Side-chain requirements of a nanobody designed against the thioesterase YigI

The surface covered on the target, the medium/long-chain acyl-CoA thioesterase YigI from Actinomycetes, combines helical segments near the amino terminus, part of a central helix, and a loop running into a strand.

The target sequence is: MFTIEEGRAVLQAQPFSRLLGTELTEVDADERAVTLQLDLRDELRQQHGFLHGGVIAYLADNALTFAGGLVLGPSVLTGSVNLDYLRPVSAGPVRARATVVEVAGRTAICAVQVSSADDVCAVAQGRVRLVG

The starting nanobody sequence is: DVQLVESGGGLVQAGGSLGLSCAASGTISSFNTRGWYRQAPGKQREMVATSDSDGTTQYADSAKGRFTISRDNAKNTVYLQMNSLKPEDTAVYYCNYVDAFRFHLGEFYWGQGTQVTVSS

Predicted complex (target, then binder):
Amino acid sequence: MFTIEEGRAVLQAQPFSRLLGTELTEVDADERAVTLQLDLRDELRQQHGFLHGGVIAYLADNALTFAGGLVLGPSVLTGSVNLDYLRPVSAGPVRARATVVEVAGRTAICAVQVSSADDVCAVAQGRVRLVG
Amino acid sequence: DVQLVESGGGLVQAGGSLGLSCAASGTISSFNTRGWYRQAPGKQREMVATSDSDGTTQYADSAKGRFTISRDNAKNTVYLQMNSLKPEDTAVYYCNYVDAFRFHLGEFYWGQGTQVTVSS
Repeated sequence: MFTIEEGRAVLQAQPFSRLLGTELTEVDADERAVTLQLDLRDELRQQHGFLHGGVIAYLADNALTFAGGLVLGPSVLTGSVNLDYLRPVSAGPVRARATVVEVAGRTAICAVQVSSADDVCAVAQGRVRLVG
Repeated sequence: DVQLVESGGGLVQAGGSLGLSCAASGTISSFNTRGWYRQAPGKQREMVATSDSDGTTQYADSAKGRFTISRDNAKNTVYLQMNSLKPEDTAVYYCNYVDAFRFHLGEFYWGQGTQVTVSS
């Protein structure tokens, strides 16, 4: 279990998250949920002007890992991410809200909804495991 | 177990300088990010400066040009030199180590904080 201040320090230590401008905006211990957010800017667009799918994938991956870390502790690795893209994203902010679906031993299964302007633009499920 | 010990806080006149230091005891990998955060009364804790293991530094806009983060890996220590101090720099300053060597998130450690007060 970590606080929002602790999660923000972890996020600050991630060079790719600093590059993308990712923020941790919610840590909800009761619902076992976290929210990561970023603003859309030109550097994050693909060749047709929409947010690059790789940024959506990054946001889902990092969010589910933070959610797994919330219940397992910070010494975790992402084991898997399965992501479905539902619609393109042309405007920010973009939010990924991850929740813990189930914990089994050293593994957490997490689900993520990625949204823009309250429209879900991608969904994901992944596995986070405690290391060591 | 890892413990962080901060020192160097105190009372200083506006325009003055102050140096903070933070030493870590215990076992931490060589791949860690060290940082300084601050929290003024009634405000959220905010990043001031960070130093990655490869020498890369980051500064909050409020600190750029006035503050310098540095680290001494042999002494497992991080420093913050604060120059041209302003009353709005008044806060409790916390050091932070994030050891992310084998993890996608990382183990984190906080000091207990040291008070910096800048009088006008």

The nanobody's third complementarity-determining region (CDR3) reaches from the target's first helix to the loop and strand between Pro74 and Thr78. Its CDR1, CDR2 and framework meet target residues Ala9, Gln12, Ala13 and Arg18. Numbering is sequential along each chain and follows no antibody scheme. Structures and outcomes alike are computed rather than measured, with each change judged from its predicted interface. Each round modifies the best design so far, called the parent.

1. The first round puts arginine in place of Leu105, a CDR3 residue nestled among target Val10, Thr65, Phe66, Pro74 and Val76. The predicted consequence is greatly weakened binding, and the parent is kept. No reliable binding geometry emerges, probably because a long, charged side chain is poorly accommodated in this largely nonpolar pocket.

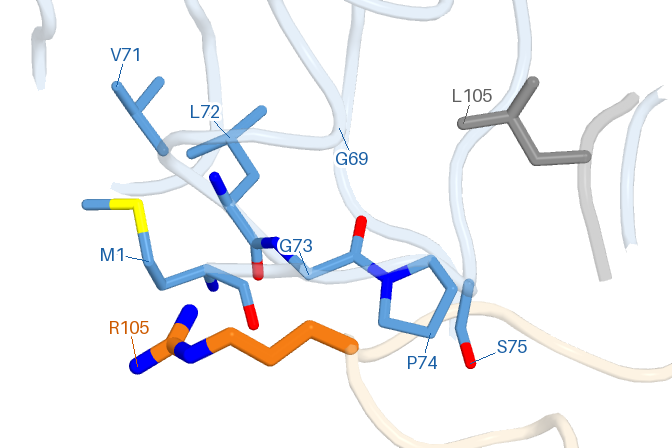
Arginine in place of Leu105, overlaid on the parent's pose near target Gly69 and Pro74, with the old side chain gray, the new one orange and target residues blue. Dashes in these pictures mark polar contacts in a single prediction; a bond that most other predictions lack is treated as absent in the text.

2. Tyrosine takes the place of Phe108, which lies in CDR3 against target Phe2, Glu6, Val10 and Pro74. Relative to the parent, modelled binding is better, and the substitution is carried forward. Tyrosine keeps the same neighbours, while binder Gln44 gains a hydrogen bond to target Arg8. The hydroxyl may suit a partly polar site, although the local contacts do not explain the gain.

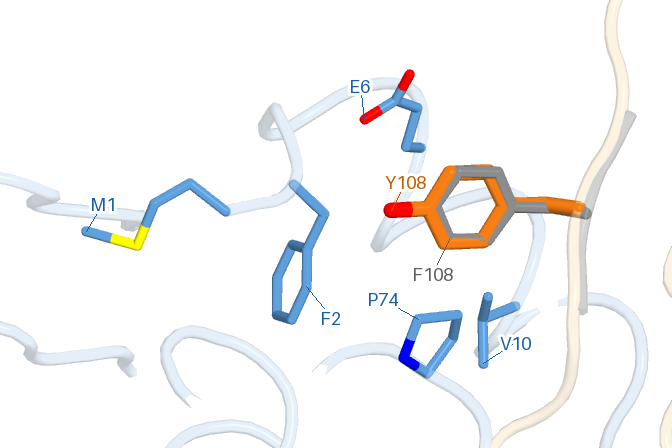
Tyrosine in place of Phe108, beside target Phe2, Glu6, Val10 and Pro74.

3. Isoleucine is tried in place of Leu105, in the pocket lined by target Val10, Thr65 and Phe66. Judged against the parent, it confers diminished predicted binding, so leucine stays. Isoleucine reaches the same target residues, but the bond from binder Gln44 to target Arg8 disappears. Branching closer to the backbone may fit the pocket less well, implying that shape matters alongside hydrophobicity.

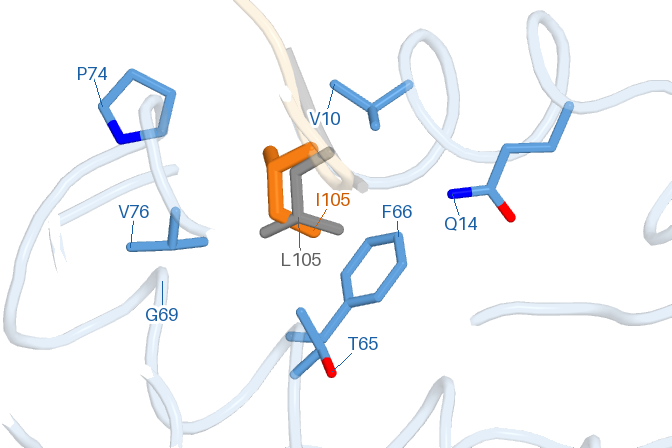
Isoleucine in place of Leu105, among target Val10, Thr65, Phe66 and Val76.

4. The same pocket next receives tyrosine in place of Leu105. The computed consequence is much weaker binding, and the substitution is dropped. The nanobody cannot be placed with confidence, which suggests too little room for a rigid ring bearing a hydroxyl.

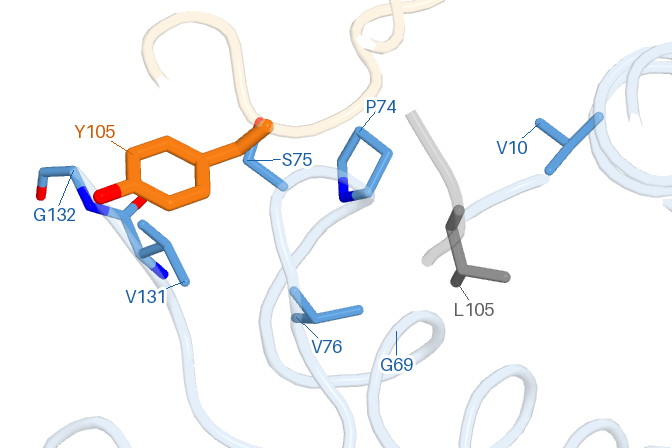
Tyrosine in place of Leu105, overlaid on the parent's pose near target Val10, Pro74 and Val76.

5. This round combines isoleucine in place of Thr50, tryptophan in place of Phe103 and phenylalanine in place of His104. In CDR2, Thr50 hydrogen-bonds to target Gln12; in CDR3, Phe103 rests on target Ser75 and Val131. His104 bonds to target Thr78 and, through its backbone, to target Gln14 and Val76. Predicted binding is far worse than that of the parent, which stands. No dependable complex results. Added bulk and lost side-chain hydrogen bonds are plausible causes, but their shares cannot be separated.

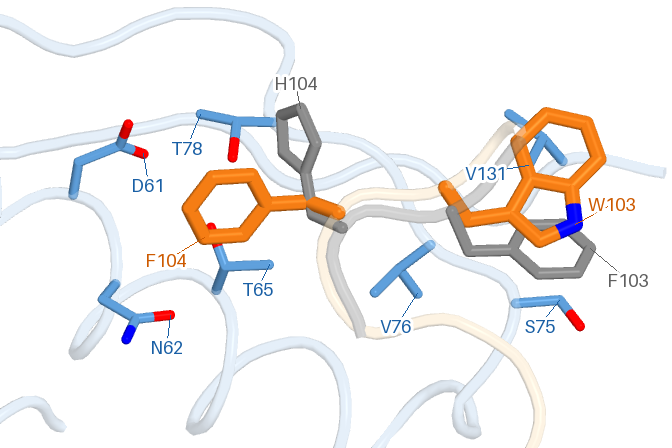
Phenylalanine in place of His104 and tryptophan in place of Phe103, with target Thr65, Ser75, Thr78 and Val131.

6. Valine goes in place of Arg102, proline in place of Phe103 and aspartate in place of Leu105. Arg102 only grazes target Leu77, Phe103 meets target Ser75 and Val131, and Leu105 fills the pocket. Judged against the parent, the set sharply diminishes expected binding and is discarded. The binding geometry is uncertain. Burying a carboxylate is probably costly, although proline may also distort the loop.

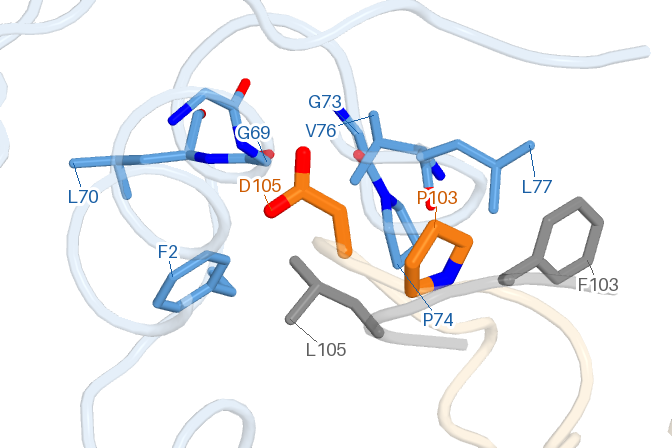
Aspartate in place of Leu105 and proline in place of Phe103, overlaid on the parent's pose near target Gly69, Pro74 and Leu77.

7. Threonine is introduced in place of Phe103, whose ring lies against target Ser75 and Val131. The predicted consequence is greatly strengthened binding, and this design becomes the parent. Threonine still touches Ser75 and adds hydrogen bonds to the target backbone at Pro74 and Val76. Exposed peptide groups here appear to be better served by a small polar residue than by an aromatic ring.

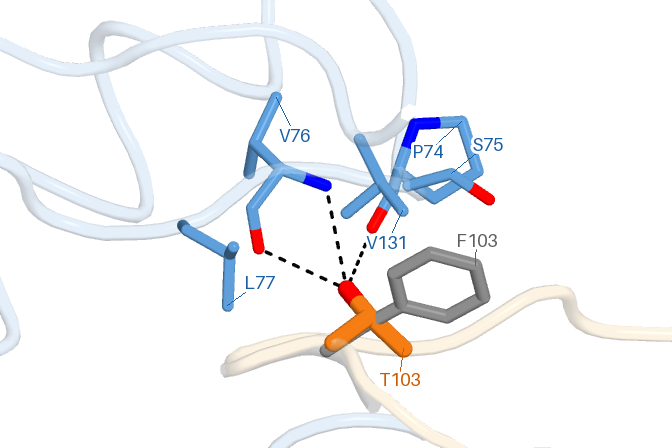
Threonine in place of Phe103, beside target Pro74, Ser75 and Val76.

8. Asparagine is put in place of both Thr50 and His104, with lysine in place of Tyr108. The old residues respectively bond to target Gln12, bond along the target strand, and cover target Phe2, Glu6, Val10 and Pro74. Modelled binding falls far below that of the parent, which is retained. Without a trustworthy complex the cause is unclear, though a charge beside the nonpolar target residues Phe2 and Val10 may contribute.

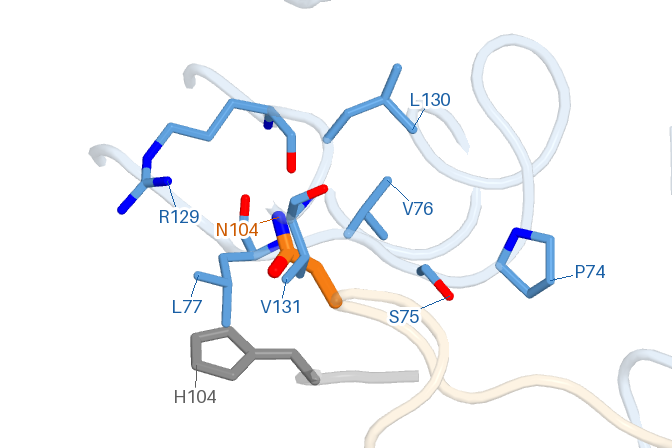
Asparagine in place of His104, overlaid on the parent's pose near target Ser75, Val76 and Leu77.

9. The substitutions are serine in place of Asp52, methionine in place of Arg102 and glycine in place of Thr103. Asp52, in CDR2, forms a salt bridge with target Arg18, Arg102 brushes target Leu77 and Val131, and Thr103 bonds to the target backbone. Judged against the parent, the combination confers much poorer predicted binding and is set aside. No convincing arrangement is found, perhaps because the bridging carboxylate and the threonine hydroxyl are removed together.

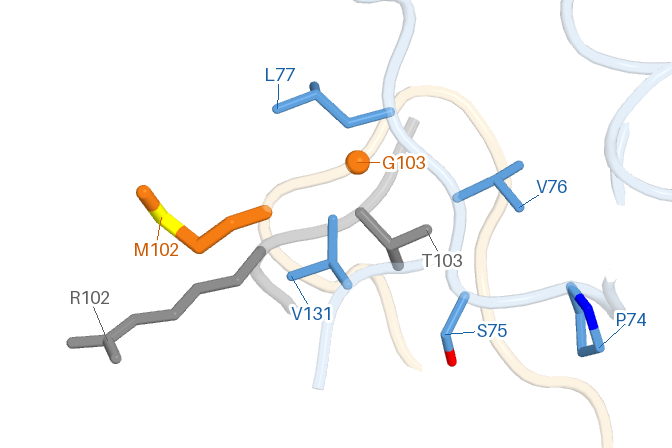
Glycine in place of Thr103 and methionine in place of Arg102, with target Pro74, Val76, Leu77 and Val131.

10. Arginine is tried in place of Gly106, a CDR3 residue joined to target Pro74 by a main-chain hydrogen bond. The expected consequence is severely weakened binding, so glycine remains. The nanobody has no well-defined position, plausibly because such a close approach between backbones leaves no space for a large side chain.

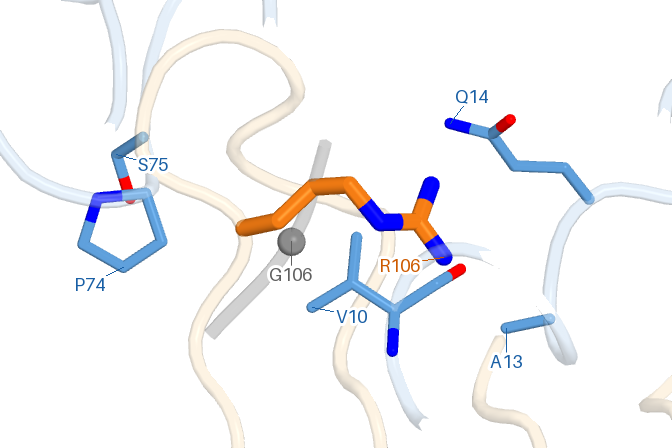
Arginine in place of Gly106, overlaid on the parent's pose near target Val10, Gln14 and Pro74.

11. Tyrosine goes in place of Asp52, the binder's salt-bridge partner for target Arg18. Computed binding is far worse than for the parent, and aspartate is kept. No reliable complex is obtained. This lone substitution suggests that the charge pair matters, although the ring's bulk could also be responsible.

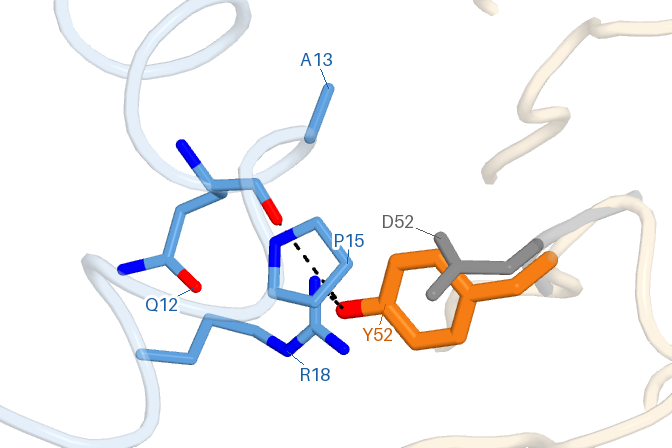
Tyrosine in place of Asp52, with target Gln12, Pro15 and Arg18.

12. This round sets asparagine in place of Gln58, aspartate in place of His104 and valine in place of Tyr108. Gln58, in CDR2, leans on target Arg18, His104 bonds to target Gln14, Val76 and Thr78, and Tyr108 covers the patch around target Val10. Judged against the parent, the set confers improved predicted binding, and all three are carried forward. Asn58 still meets the arginine, Asp104 preserves the histidine's hydrogen bonds, and Val108 sits on target Glu6 and Ala9. Binder Glu107 trades a bond to target Ser75 for contact with target Pro74, binder Trp110 reaches target Glu5, and binder Thr50 draws away from target Gln12. Smaller side chains may let the interface settle differently, but none can be credited individually.

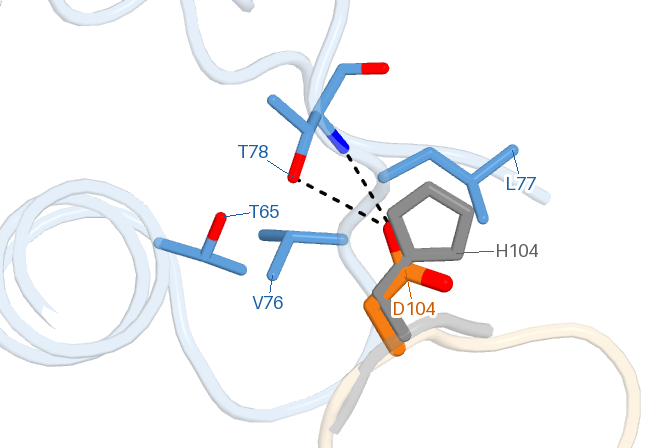
Aspartate in place of His104, beside target Thr65, Val76, Leu77 and Thr78.

13. Alanine is put in place of Thr50, glutamine in place of Asn58 and serine in place of Glu107. The old residues respectively skim target Gln12, rest on target Arg18 and lie against target Pro74. The modelled consequence is weakened binding, and the parent stands. Ala50 and Gln58 behave much like their predecessors, whereas Ser107 scarcely reaches the proline. That lost packing is a possible cause, though it is not tested alone.

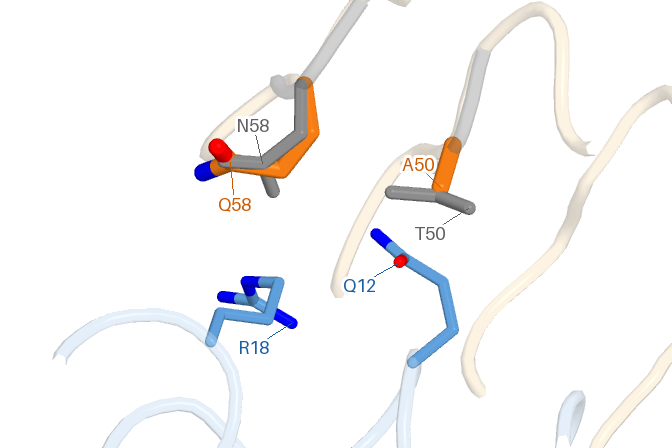
Glutamine in place of Asn58 and alanine in place of Thr50, with target Gln12 and Arg18.

14. Alanine takes the place of Gly106, whose backbone bonds to target Pro74. Against the parent, predicted binding is far worse, and glycine is retained. Alanine loses that bond and only brushes target Val10 and Pro74. Binder Thr103 also loses its bonds to the target backbone, and binder Val98 its contact with target Val10. Even a methyl group seems to displace the loop, through crowding or restricted backbone angles.

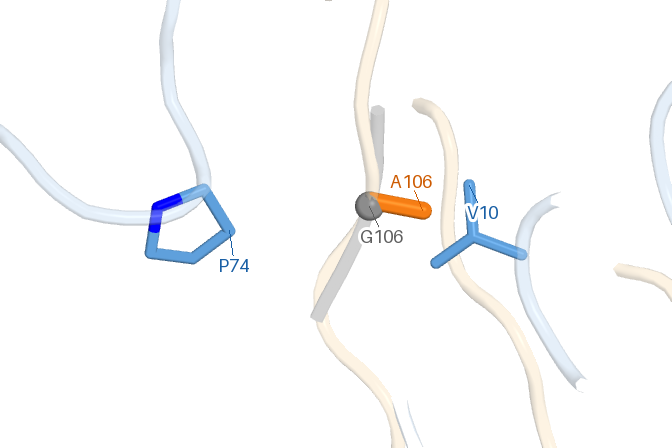
Alanine in place of Gly106, beside target Val10 and Pro74.

15. Serine is introduced in place of Asp104, which bonds to target Gln14, Val76 and Thr78 and touches target Leu77. Judged against the parent, it confers essentially no change in expected binding, and aspartate stays. Serine keeps the main-chain bonds and the bond to the Thr78 backbone, but gives up Leu77 and the Thr78 side chain. Binder Thr50 regains contact with target Gln12, while binder Val108 leaves target Ala9. A negative charge therefore appears dispensable here.

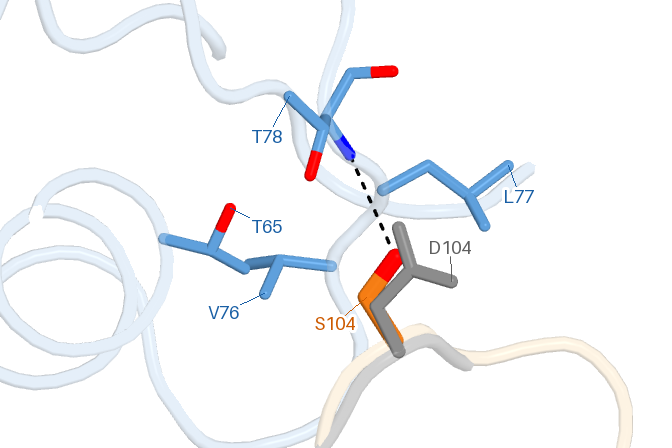
Serine in place of Asp104, beside target Val76, Leu77 and Thr78.

16. Proline goes in place of Asp52, isoleucine in place of Leu105 and arginine in place of Gly106. These positions supply the salt bridge to target Arg18, the pocket contacts and the main-chain bond to target Pro74. The predicted consequence is greatly weakened binding, and the parent is kept. No credible placement emerges. Each position has already proved sensitive alone, so all three may contribute.

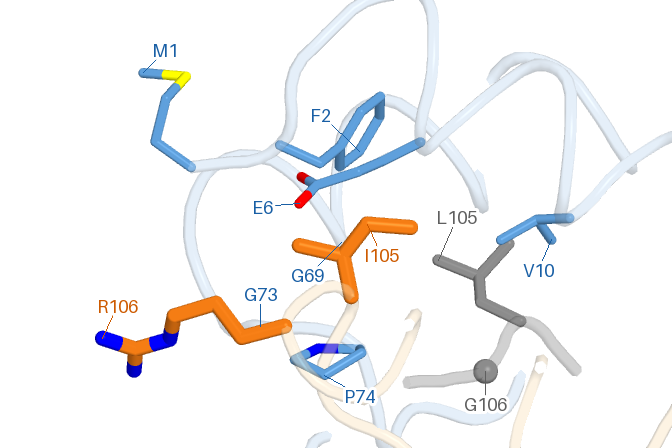
Isoleucine in place of Leu105 and arginine in place of Gly106, overlaid on the parent's pose near target Val10, Gly69 and Pro74.

The best design overall comes from round 12. It differs from the starting nanobody by Asn58, Thr103, Asp104 and Val108, and is predicted to bind far better, with a confidently modelled interface.

Its sequence is: DVQLVESGGGLVQAGGSLGLSCAASGTISSFNTRGWYRQAPGKQREMVATSDSDGTTNYADSAKGRFTISRDNAKNTVYLQMNSLKPEDTAVYYCNYVDAFRTDLGEVYWGQGTQVTVSS

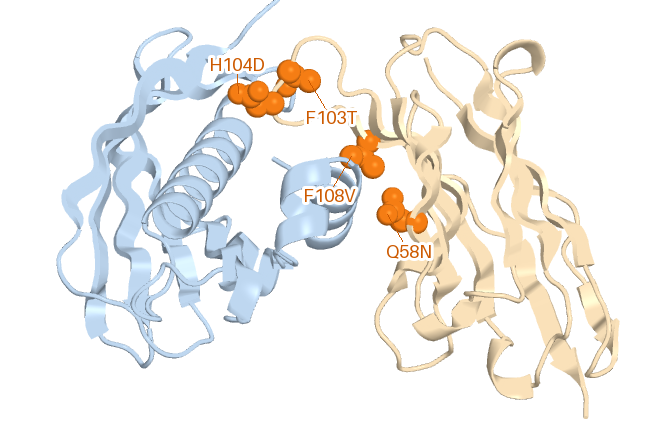
The final complex, with the target pale blue, the binder pale orange and side chains that differ from the start as orange spheres.

For this surface, the predictions favor a CDR3 that lies close along the target backbone from Pro74 to Thr78. On the binder, that means threonine at 103 for hydrogen bonding, a compact polar residue such as aspartate or serine at 104, leucine at 105 for the nonpolar pocket, and glycine at 106 for close approach. Binder Asp52 is favored opposite target Arg18. Binder position 108 accommodates an aromatic ring or, alongside other substitutions, valine, and more tentative evidence supports keeping Glu107. The predictions disfavor charge, aromatic bulk or branching near the backbone at 105, even a small side chain at 106, and exchanging the carboxylate at 52 for a bulky neutral group.